Designing an antibody Fv against TnpV

A glutamate at the end of a helix sits in the middle of this site on the TnpV protein from Eubacteriales, with aromatic and positively charged residues nearby. Nothing here is measured in a laboratory: every structure and every outcome is a computed prediction.

Target sequence: MQKLAPHYTDEKTGIAYTLVGDYYLPDFSLAVESEPQEEYVIGRYGRMRANYLKNHRRTLYSGLLMSGKLHEHLHEVEERAMRQVEDIVQHFAKTEGTDERLKAENQMRWVGLMNNYRHCAEEIVLKEVVFE

Starting binder: VH: QVQLQQSDAELVKPGASVKISCKASGYTFTNYIIHWAKQKPEQGLEWIGYIDPLIGSTKYNEKFKGKATLTADKSSSTAYMQLNSLTSEDSAVYFCKRPPVYHWGQGTTLTVSS VL: DIQMTQSPASLSVSVGETVTITCRASENIENDVAWYQQKQGKSPQLLVYAKGYRADGVPSRFSGSGSGTQYSLKINSLQSEDFGSYYCQHSDKFPHTFGGGTRLEIK

The two are predicted to dock like this:
């Protein structure tokens, strides 16, 4: 019983194929089974994640790219990073009394503190979510 | 490296006042507020209040109003806590800390003894 | 003021065991809870904030959870360096208040 290769690439067309059950399917067909993602929706964290994977996690990057799941992964990381930054910033603001009363009484100080919290939160989230 | 260096331990008599310092380094002092806390061995930790060193605003735990006064000196990057009318109940370790990802001073032990 | 009731007050456990420390708030604190570790003669060190976010450098064996009025710190596979005192603190509103503490000792 001959073992079928799990993957091959047609040299003439450059199309990669993956064995699914008893049939080779083109990899663009496997990617189509995942809902298409709009690449221009990826924001700063998603682009930083892509660059990180490309330079420091090449096996994972190639796997996601070949399976057509890279955009979905970058979108998930983008959304998770944005949500965690906002969550942490709101927690810091509440904890430190940086509220609407301070904003009304001294808007410049309120902005300065909130910017500090955002900077701290972004540093945390980059380390824990984006560059993992 | 963010560092909060507190003044040395104090031994004082009842009725006196003491001023504990908290010298900040490794960051821009006026960008962050400073909190103060009290710890007694069997009673755990209590939040005293905070000071915003840029604008001088303070907030106090009601339990410490009249007992504690928080000030800051921008030129020396130092926060201060003055404790008045000391009694044995004021004997504790006092900490300063900088949010939002807390950096703590090493603590200052105050002993009020007759 | 919001009261934080921390339990247990002390635990005697062995290295490698899993420990859970709990805090109950007297009203909803909306995940605004922090957990601190304190070694004898040292200042408290932040482990967890906002319920479940670990502070920088804190090992993954520490995890926080909970919601509403009930919160927990879990320590998986205790190490010898984990013995000491633990405190919860809410920061939902002023004044901030602390739990009574949990002393974690080697069995």
């Amino acid at each position: 019983m001959q073992k079928l290769a799990p993957h091959y690439t047609d040299e003439k067309t450059g199309i990669a194929y993956t064995l699914v059950g008893d049939y080779y399917l083109p990899d663009f067909s496997l990617a189509v089974e995942s809902e298409p993602q709009e690449e221009y929706v990826i924001g700063r964290y998603g682009r930083m994640r892509a660059n990180y994977l490309k330079n420091h996690r090449r096996t994972l990057y190639s796997g996601l790219l070949m399976s057509g799941k890279l955009h979905e992964h970058l979108h998930e990381v983008e959304e998770r990073a944005m949500r965690q930054v906002e969550d942490i910033v709101q927690h810091f603001a509440k904890t430190e009394g940086t509220d609407e009363r301070l904003k009304a009484e001294n808007q410049m100080r309120w902005v300065g503190l909130m910017n500090n919290y955002r900077h701290c939160a972004e540093e945390i989230v980059l380390k824990e979510v984006v560059f993992e | 490296q963010v560092q909060l260096q507190q003044s040395d331990a104090e031994l004082v008599k009842p009725g006196a006042s003491v001023k504990i310092s908290c010298k900040a380094s490794g960051y821009t002092f006026t960008n962050y507020i400073i909190h103060w806390a009290k710890q007694k061995p069997e009673q755990g930790l209590e939040w005293i209040g905070y000071i915003d060193p840029l604008i001088g605003s303070t907030k106090y735990n009601e339990k410490f109003k009249g007992k504690a006064t928080l000030t800051a000196d921008k030129s020396s990057s130092t926060a201060y806590m003055q404790l008045n009318s000391l009694t044995s109940e004021d004997s504790a370790v006092y900490f300063c800390k900088r949010p939002p990802v807390y950096h703590w001073g090493q603590g200052t032990t105050l002993t009020v003894s007759s | 003021d919001i009261q934080m009731t921390q339990s247990p007050a002390s635990l005697s456990v062995s290295v490698g065991e899993t420990v859970t420390i709990t805090c109950r708030a007297s009203e909803n604190i909306e995940n605004d809870v922090a957990w601190y570790q304190q070694k004898q003669g040292k200042s408290p060190q932040l482990l967890v904030y906002a319920k479940g976010y670990r502070a920088d450098g804190v090992p993954s064996r520490f995890s926080g959870s909970g919601s509403g009025t009930q919160y927990s710190l879990k320590i998986n596979s205790l190490q010898s360096e984990d013995f000491g005192s633990y405190y919860c603190q809410h920061s939902d509103k002023f004044p901030h208040t602390f739990g009574g503490g949990t002393r974690l000792e080697i069995k």

Binder residues carry H: for the heavy chain or L: for the light, while target residues, such as that glutamate, E96, have no prefix. Numbering is sequential along each chain. Each round mutates the reference, the best design so far, and is compared with it.

Round 1. Q: Does D to W at position L:92, in CDR-L3, loosen the binder's hold on the target? A: Yes, the predicted hold is reduced. The aspartate forms a salt bridge with K94, whereas tryptophan lies against that lysine and hydrogen-bonds to it through the backbone. L:E30 and L:D32 also lose their bridges to K94. Losing all three probably outweighs the new packing, and the mutation is dropped.

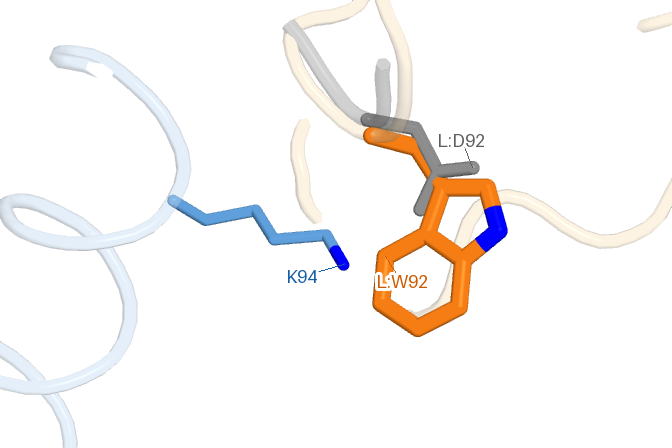
D to W at L:92 beside K94, with the old side chain gray, the new one orange and the target blue. Throughout, dashed lines are the polar contacts of just the one model drawn; a bond that most other predictions lack is treated as absent in the text.

Round 2. Q: What is the expected binding outcome of I to R at position H:33, in CDR-H1? A: Probably improved binding. Isoleucine only rests against E96, while arginine hydrogen-bonds to its backbone. A long, positive hydrogen-bond donor plausibly suits this acidic spot, even though L:F94 loses contact with G97. This design becomes the reference.

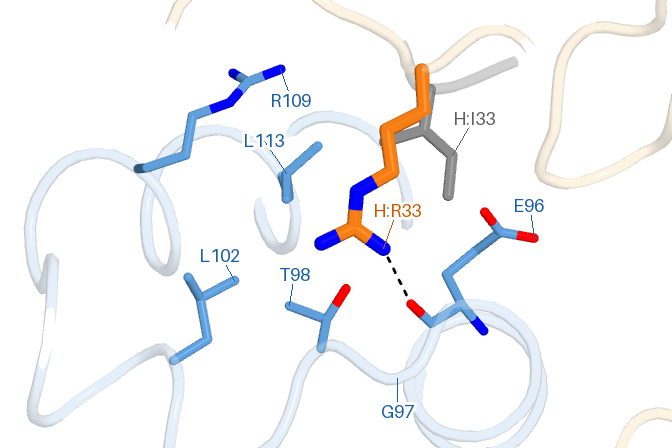
I to R at H:33, with E96, G97, T98 and R109.

Round 3. Q: How does N to D at position H:31, in CDR-H1, change predicted affinity? A: It probably leaves it about unchanged. Both residues lie against N116 and hydrogen-bond to it through their backbone, which needs no particular side chain. The reference stays.

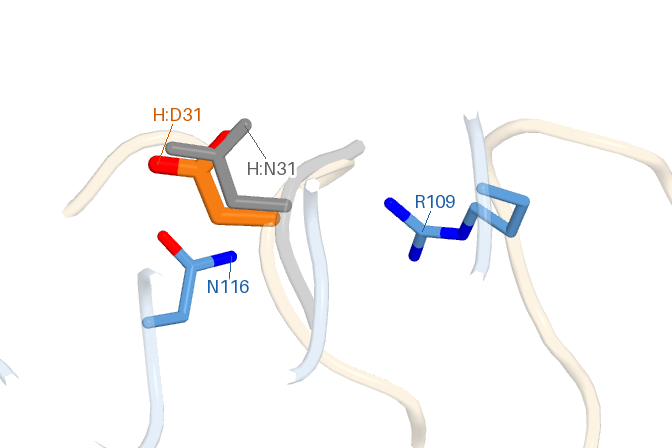
N to D at H:31, near R109 and N116.

Round 4. Q: Do L to S at position H:54, Y to M at L:53 and F to L at L:94 together weaken the hold? A: Yes, it is predicted to weaken. Serine still touches R109. In CDR-L2, methionine keeps tyrosine's contact with I88 but has no hydroxyl to bond with D87. Leucine only grazes E96, where phenylalanine packs, and L:S91 loses its hydrogen bond to T95. Any of the three could contribute, and none is kept.

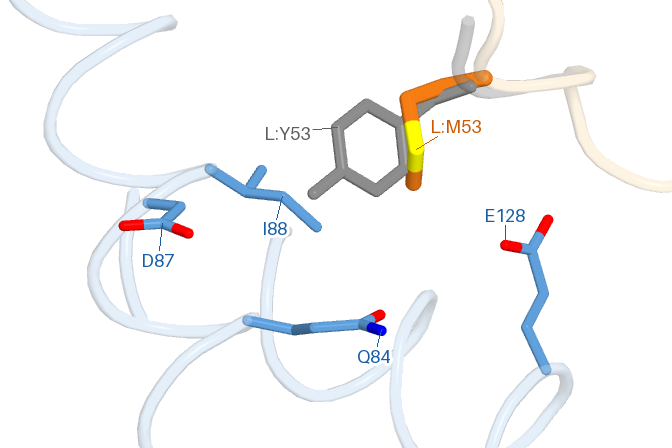
Y to M at L:53, with Q84, D87 and I88.

Round 5. Q: What binding outcome is expected from N to D at position H:31, Y to N at H:32 and D to Y at L:92? A: Probably little change. H:31 loses its backbone bond to N116, but H:32 trades packing on N116 and C120 for a hydrogen bond to N116. Tyrosine at L:92 lies against K94 without a salt bridge. Unlike in round 1, the neighbouring bridges to K94 survive, which may explain the tolerance. The reference stays.

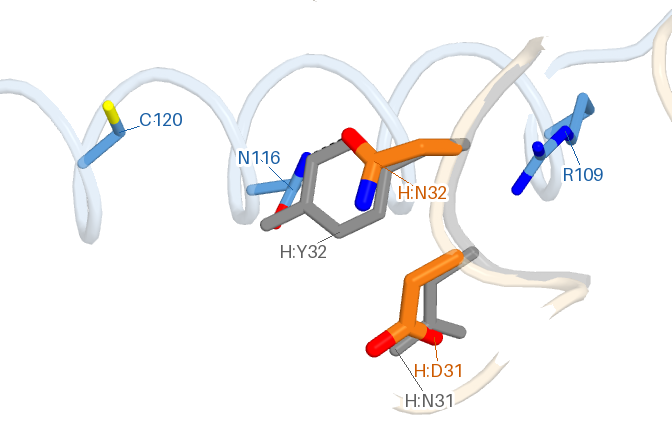
Y to N at H:32 and N to D at H:31, with R109, N116 and C120.

Round 6. Q: How does F to L at position L:94, in CDR-L3, change predicted affinity on its own? A: It probably lowers it. The ring rests against E96, while the smaller leucine only brushes T95. A broad side chain seems necessary to span this gap, and this may account for some of round 4's loss. Phenylalanine stays.

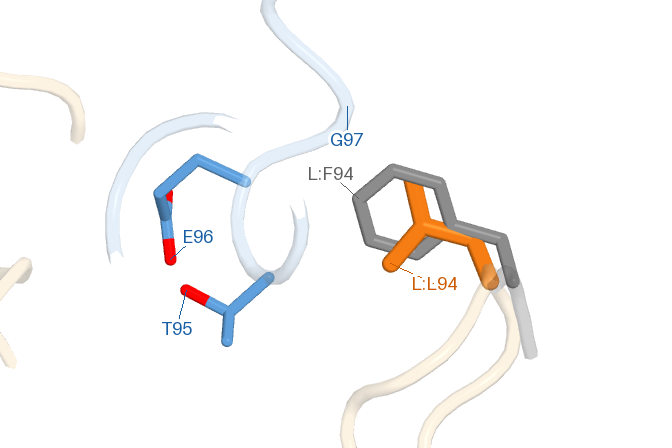
F to L at L:94, with T95, E96 and G97.

Round 7. Q: Does P to F at position H:99, in CDR-H3, reduce the binder's grip? A: No, the predicted grip becomes firmer. Proline touches only E96, whereas phenylalanine reaches F92, T95 and E96. H:R33 now packs against E96, L:F94 regains G97, and H:V101 shifts from F92 to C120. The ring probably fills space along the helix, outweighing the loss of H:Y102's hydrogen bond to E96. This is the new reference.

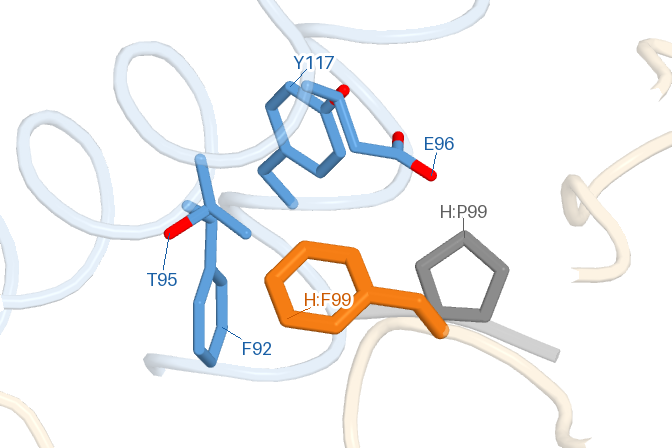
P to F at H:99, with F92, T95, E96 and Y117.

Round 8. Q: What is the expected binding outcome of L to Y at position H:54, in CDR-H2? A: Probably about the same binding. Both side chains lie against R109, and the ring and hydroxyl find no further partner. Leucine stays.

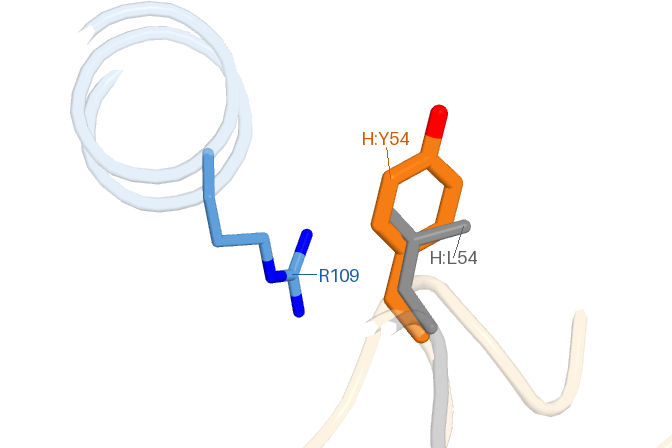
L to Y at H:54, against R109.

Round 9. Q: How does H to K at position L:96, in CDR-L3, change predicted affinity? A: It probably lowers it. Both residues touch T95, but only histidine hydrogen-bonds to its backbone. New contacts from H:Y50 to E96 and from L:Y49 to H91 do not compensate. The rigid ring likely places its donor better than a flexible lysine can, and histidine stays.

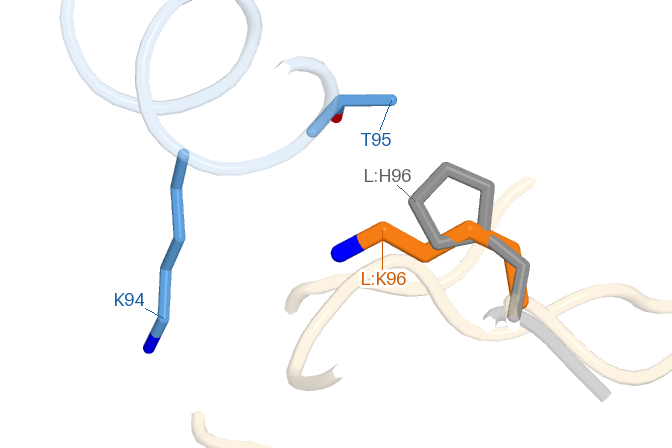
H to K at L:96, with K94 and T95.

Round 10. Q: Do Y to R at position H:32, D to N at H:52 and Y to H at L:53 loosen the hold? A: Yes, the predicted hold is greatly reduced. In the reference, H:Y32 covers N116 and C120, H:D52 forms a salt bridge with R109, and L:Y53 lies along Q84, D87 and I88. The variant cannot be placed reliably on the target, so no new contacts are available to explain the loss. All three are discarded.

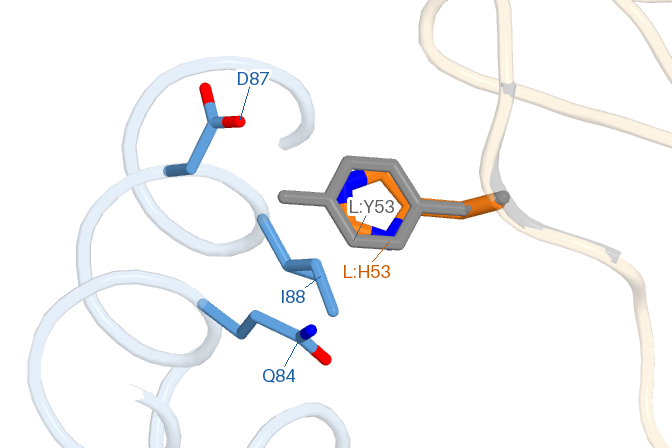
Y to H at L:53, laid onto the earlier design's pose beside Q84, D87 and I88.

Round 11. Q: What binding outcome is expected from T to E at position H:30, N to L at H:31 and D to G at H:52? A: Probably much diminished binding. Leucine keeps the backbone bond to N116, but H:30 loses its backbone bond to R109, and glycine cannot replace the salt bridge. H:L54 also leaves R109, and H:Y32 leaves N116. Releasing R109 is a likely cause, though no single mutation can be blamed. The reference stays.

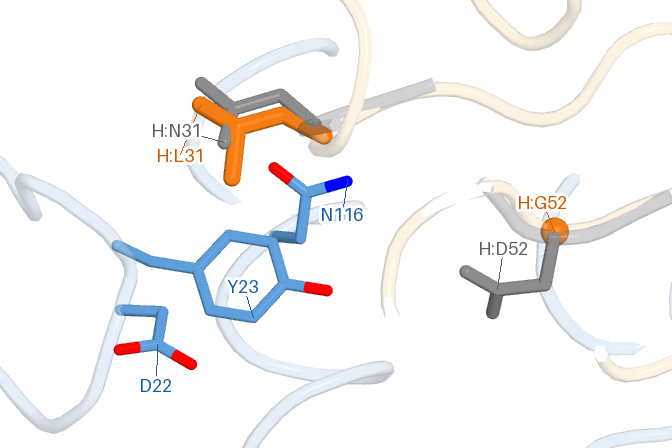
N to L at H:31 and D to G at H:52 with D22, Y23 and N116, the old binder laid onto the new pose.

Round 12. Q: How do T to N at position H:30, R to P at H:33 and H to P at L:96 change predicted affinity? A: They probably lower it sharply. Asparagine preserves the backbone bond to R109. Proline at H:33 touches L113 in place of E96, and proline at L:96 makes no lasting contact. Proline cannot donate hydrogen bonds, so losing those to the T95 and E96 backbone may explain much of the drop. None is kept.

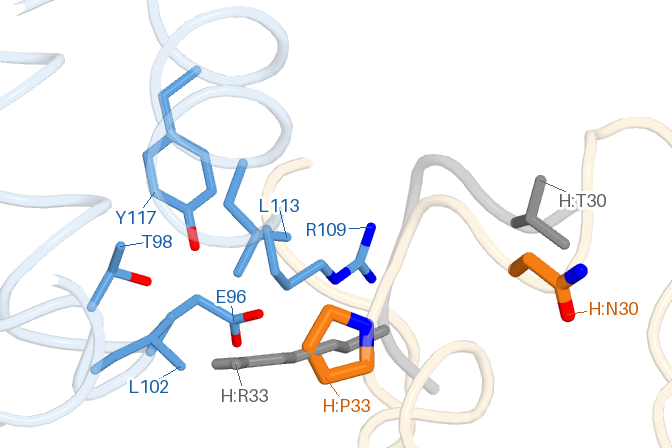
R to P at H:33 and T to N at H:30, with E96, R109, L113 and Y117.

Round 13. Q: Does F to S at position H:99 weaken the hold? A: Yes, a weaker hold is predicted. Serine hydrogen-bonds to E96 but gives up the ring's packing on F92, T95 and E96, and H:P100 comes away from C120. As in round 7, filling this space seems to matter more than one polar bond. Phenylalanine stays.

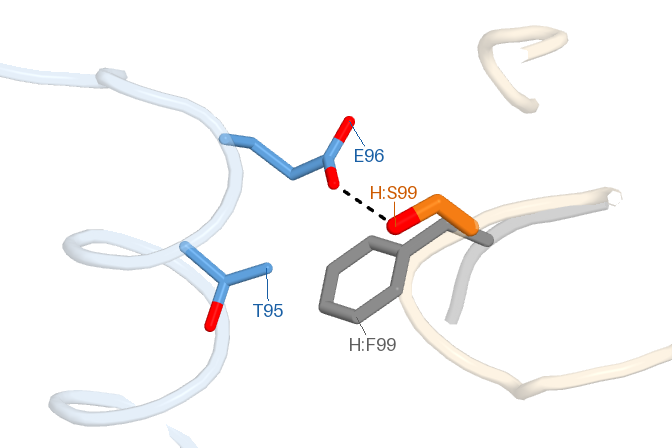
F to S at H:99 with T95 and E96, the old binder laid onto the new pose.

Round 14. Q: What binding outcome is expected from Y to Q at position H:50, Y to Q at H:102 and D to E at L:32? A: Probably improved binding. In CDR-H2, tyrosine at H:50 hardly reaches E96, while glutamine packs against it and bonds to its backbone. H:R33 gains hydrogen bonds to T98 and Y117. Neither residue at H:102 makes a stable contact. In CDR-L1, glutamate keeps the hydrogen bond to H91, though both L:32 and L:E30 lose their salt bridges to K94. The richer network around E96 may explain the gain, but the mutations are not tested separately. All three enter the reference.

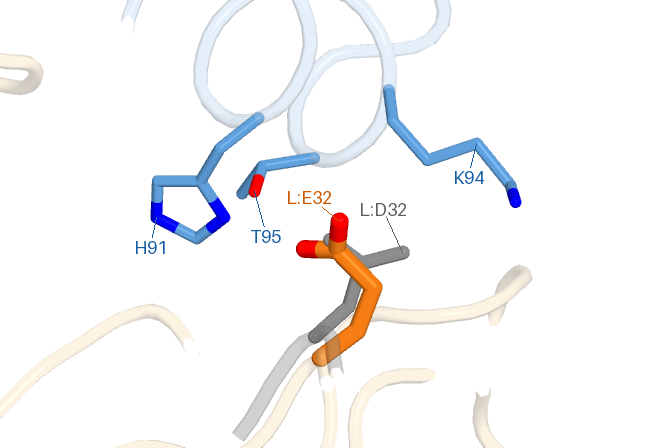
D to E at L:32, with H91, K94 and T95.

Round 15. Q: How do Y to R at position H:32, L to P at H:54 and S to P at L:91 change predicted affinity? A: They probably lower it a great deal. Arginine only skims N116 and C120, which tyrosine covers. H:P54 still touches R109, and L:P91 keeps only a backbone bond to T95, which serine both bonds to and packs against. H:R33 loses its salt bridge to E96 and its bond to Y117. The centre of the interface appears disturbed, despite extra contacts at K94, and the set is discarded.

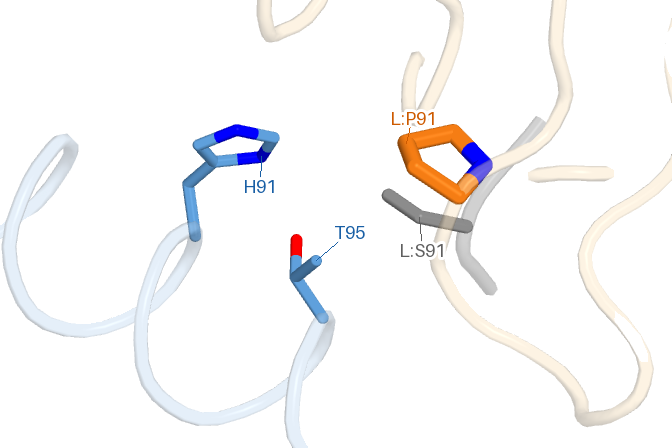
S to P at L:91 with H91 and T95, the old binder laid onto the new pose.

Round 16. Q: Does D to E at position L:92 reduce the binder's grip? A: No, the predicted grip is essentially unaffected. Either acid forms the salt bridge with K94, whose flexibility presumably absorbs the extra length. Aspartate stays.

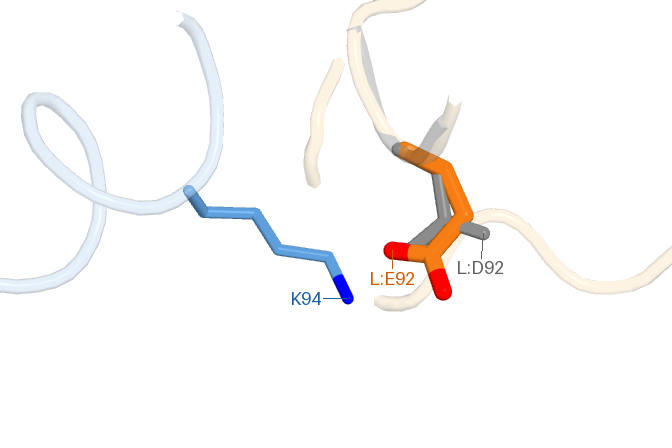
D to E at L:92 beside K94, the old binder laid onto the new pose.

Round 17. Q: What is the expected binding outcome of D to N at position L:56, in CDR-L2? A: Probably little change. Aspartate forms a salt bridge with K127 but sits near the like-charged E128, while asparagine scarcely meets either. Attraction and repulsion may roughly cancel. The reference stays.

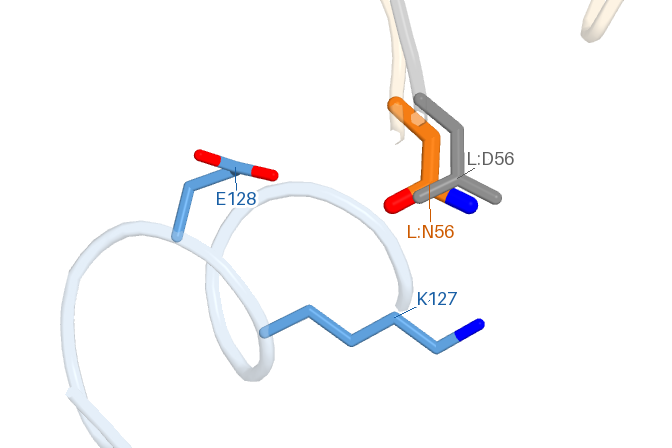
D to N at L:56, with K127 and E128.

The best design is the one from round 14, carrying H:R33, H:Q50, H:F99, H:Q102 and L:E32. Its modelled interface is confident, and it is predicted to bind far better than the start.

Final binder: VH: QVQLQQSDAELVKPGASVKISCKASGYTFTNYRIHWAKQKPEQGLEWIGQIDPLIGSTKYNEKFKGKATLTADKSSSTAYMQLNSLTSEDSAVYFCKRFPVQHWGQGTTLTVSS VL: DIQMTQSPASLSVSVGETVTITCRASENIENEVAWYQQKQGKSPQLLVYAKGYRADGVPSRFSGSGSGTQYSLKINSLQSEDFGSYYCQHSDKFPHTFGGGTRLEIK

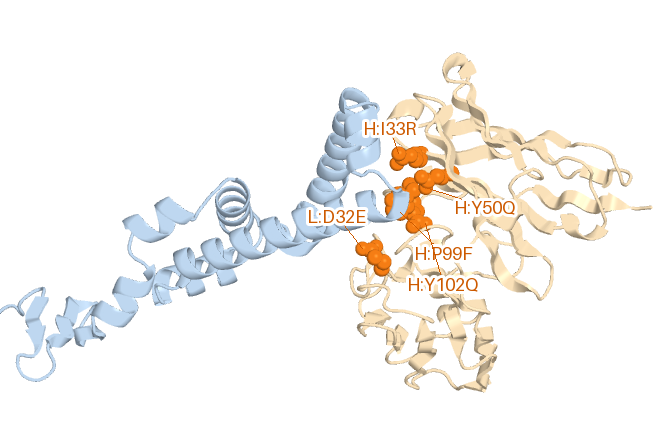
The final complex, with the target pale blue, the binder pale orange and the side chains that differ from the start as orange spheres.

What does this target want? The predictions favor a binder that surrounds F92, T95 and E96. Aromatic rings at H:99 and L:94 supply the packing, while arginine at H:33 and histidine at L:96 supply hydrogen bonds. Glutamine at H:50 joins this network, though its own contribution is not isolated.

Around that centre, the favored design keeps aspartate at H:52 facing R109, tyrosines at H:32 and L:53 against the helices, and at least one acid paired with K94. The evidence for these comes mostly from combined changes. There is latitude for similar residues at H:31 and L:56, tyrosine at H:54 and glutamate at L:92.

The predictions argue against shrinking the central rings, lysine at L:96 and tryptophan at L:92. Combinations that remove the acid at H:52, put arginine at H:32 or place prolines at hydrogen-bonding positions fare worst.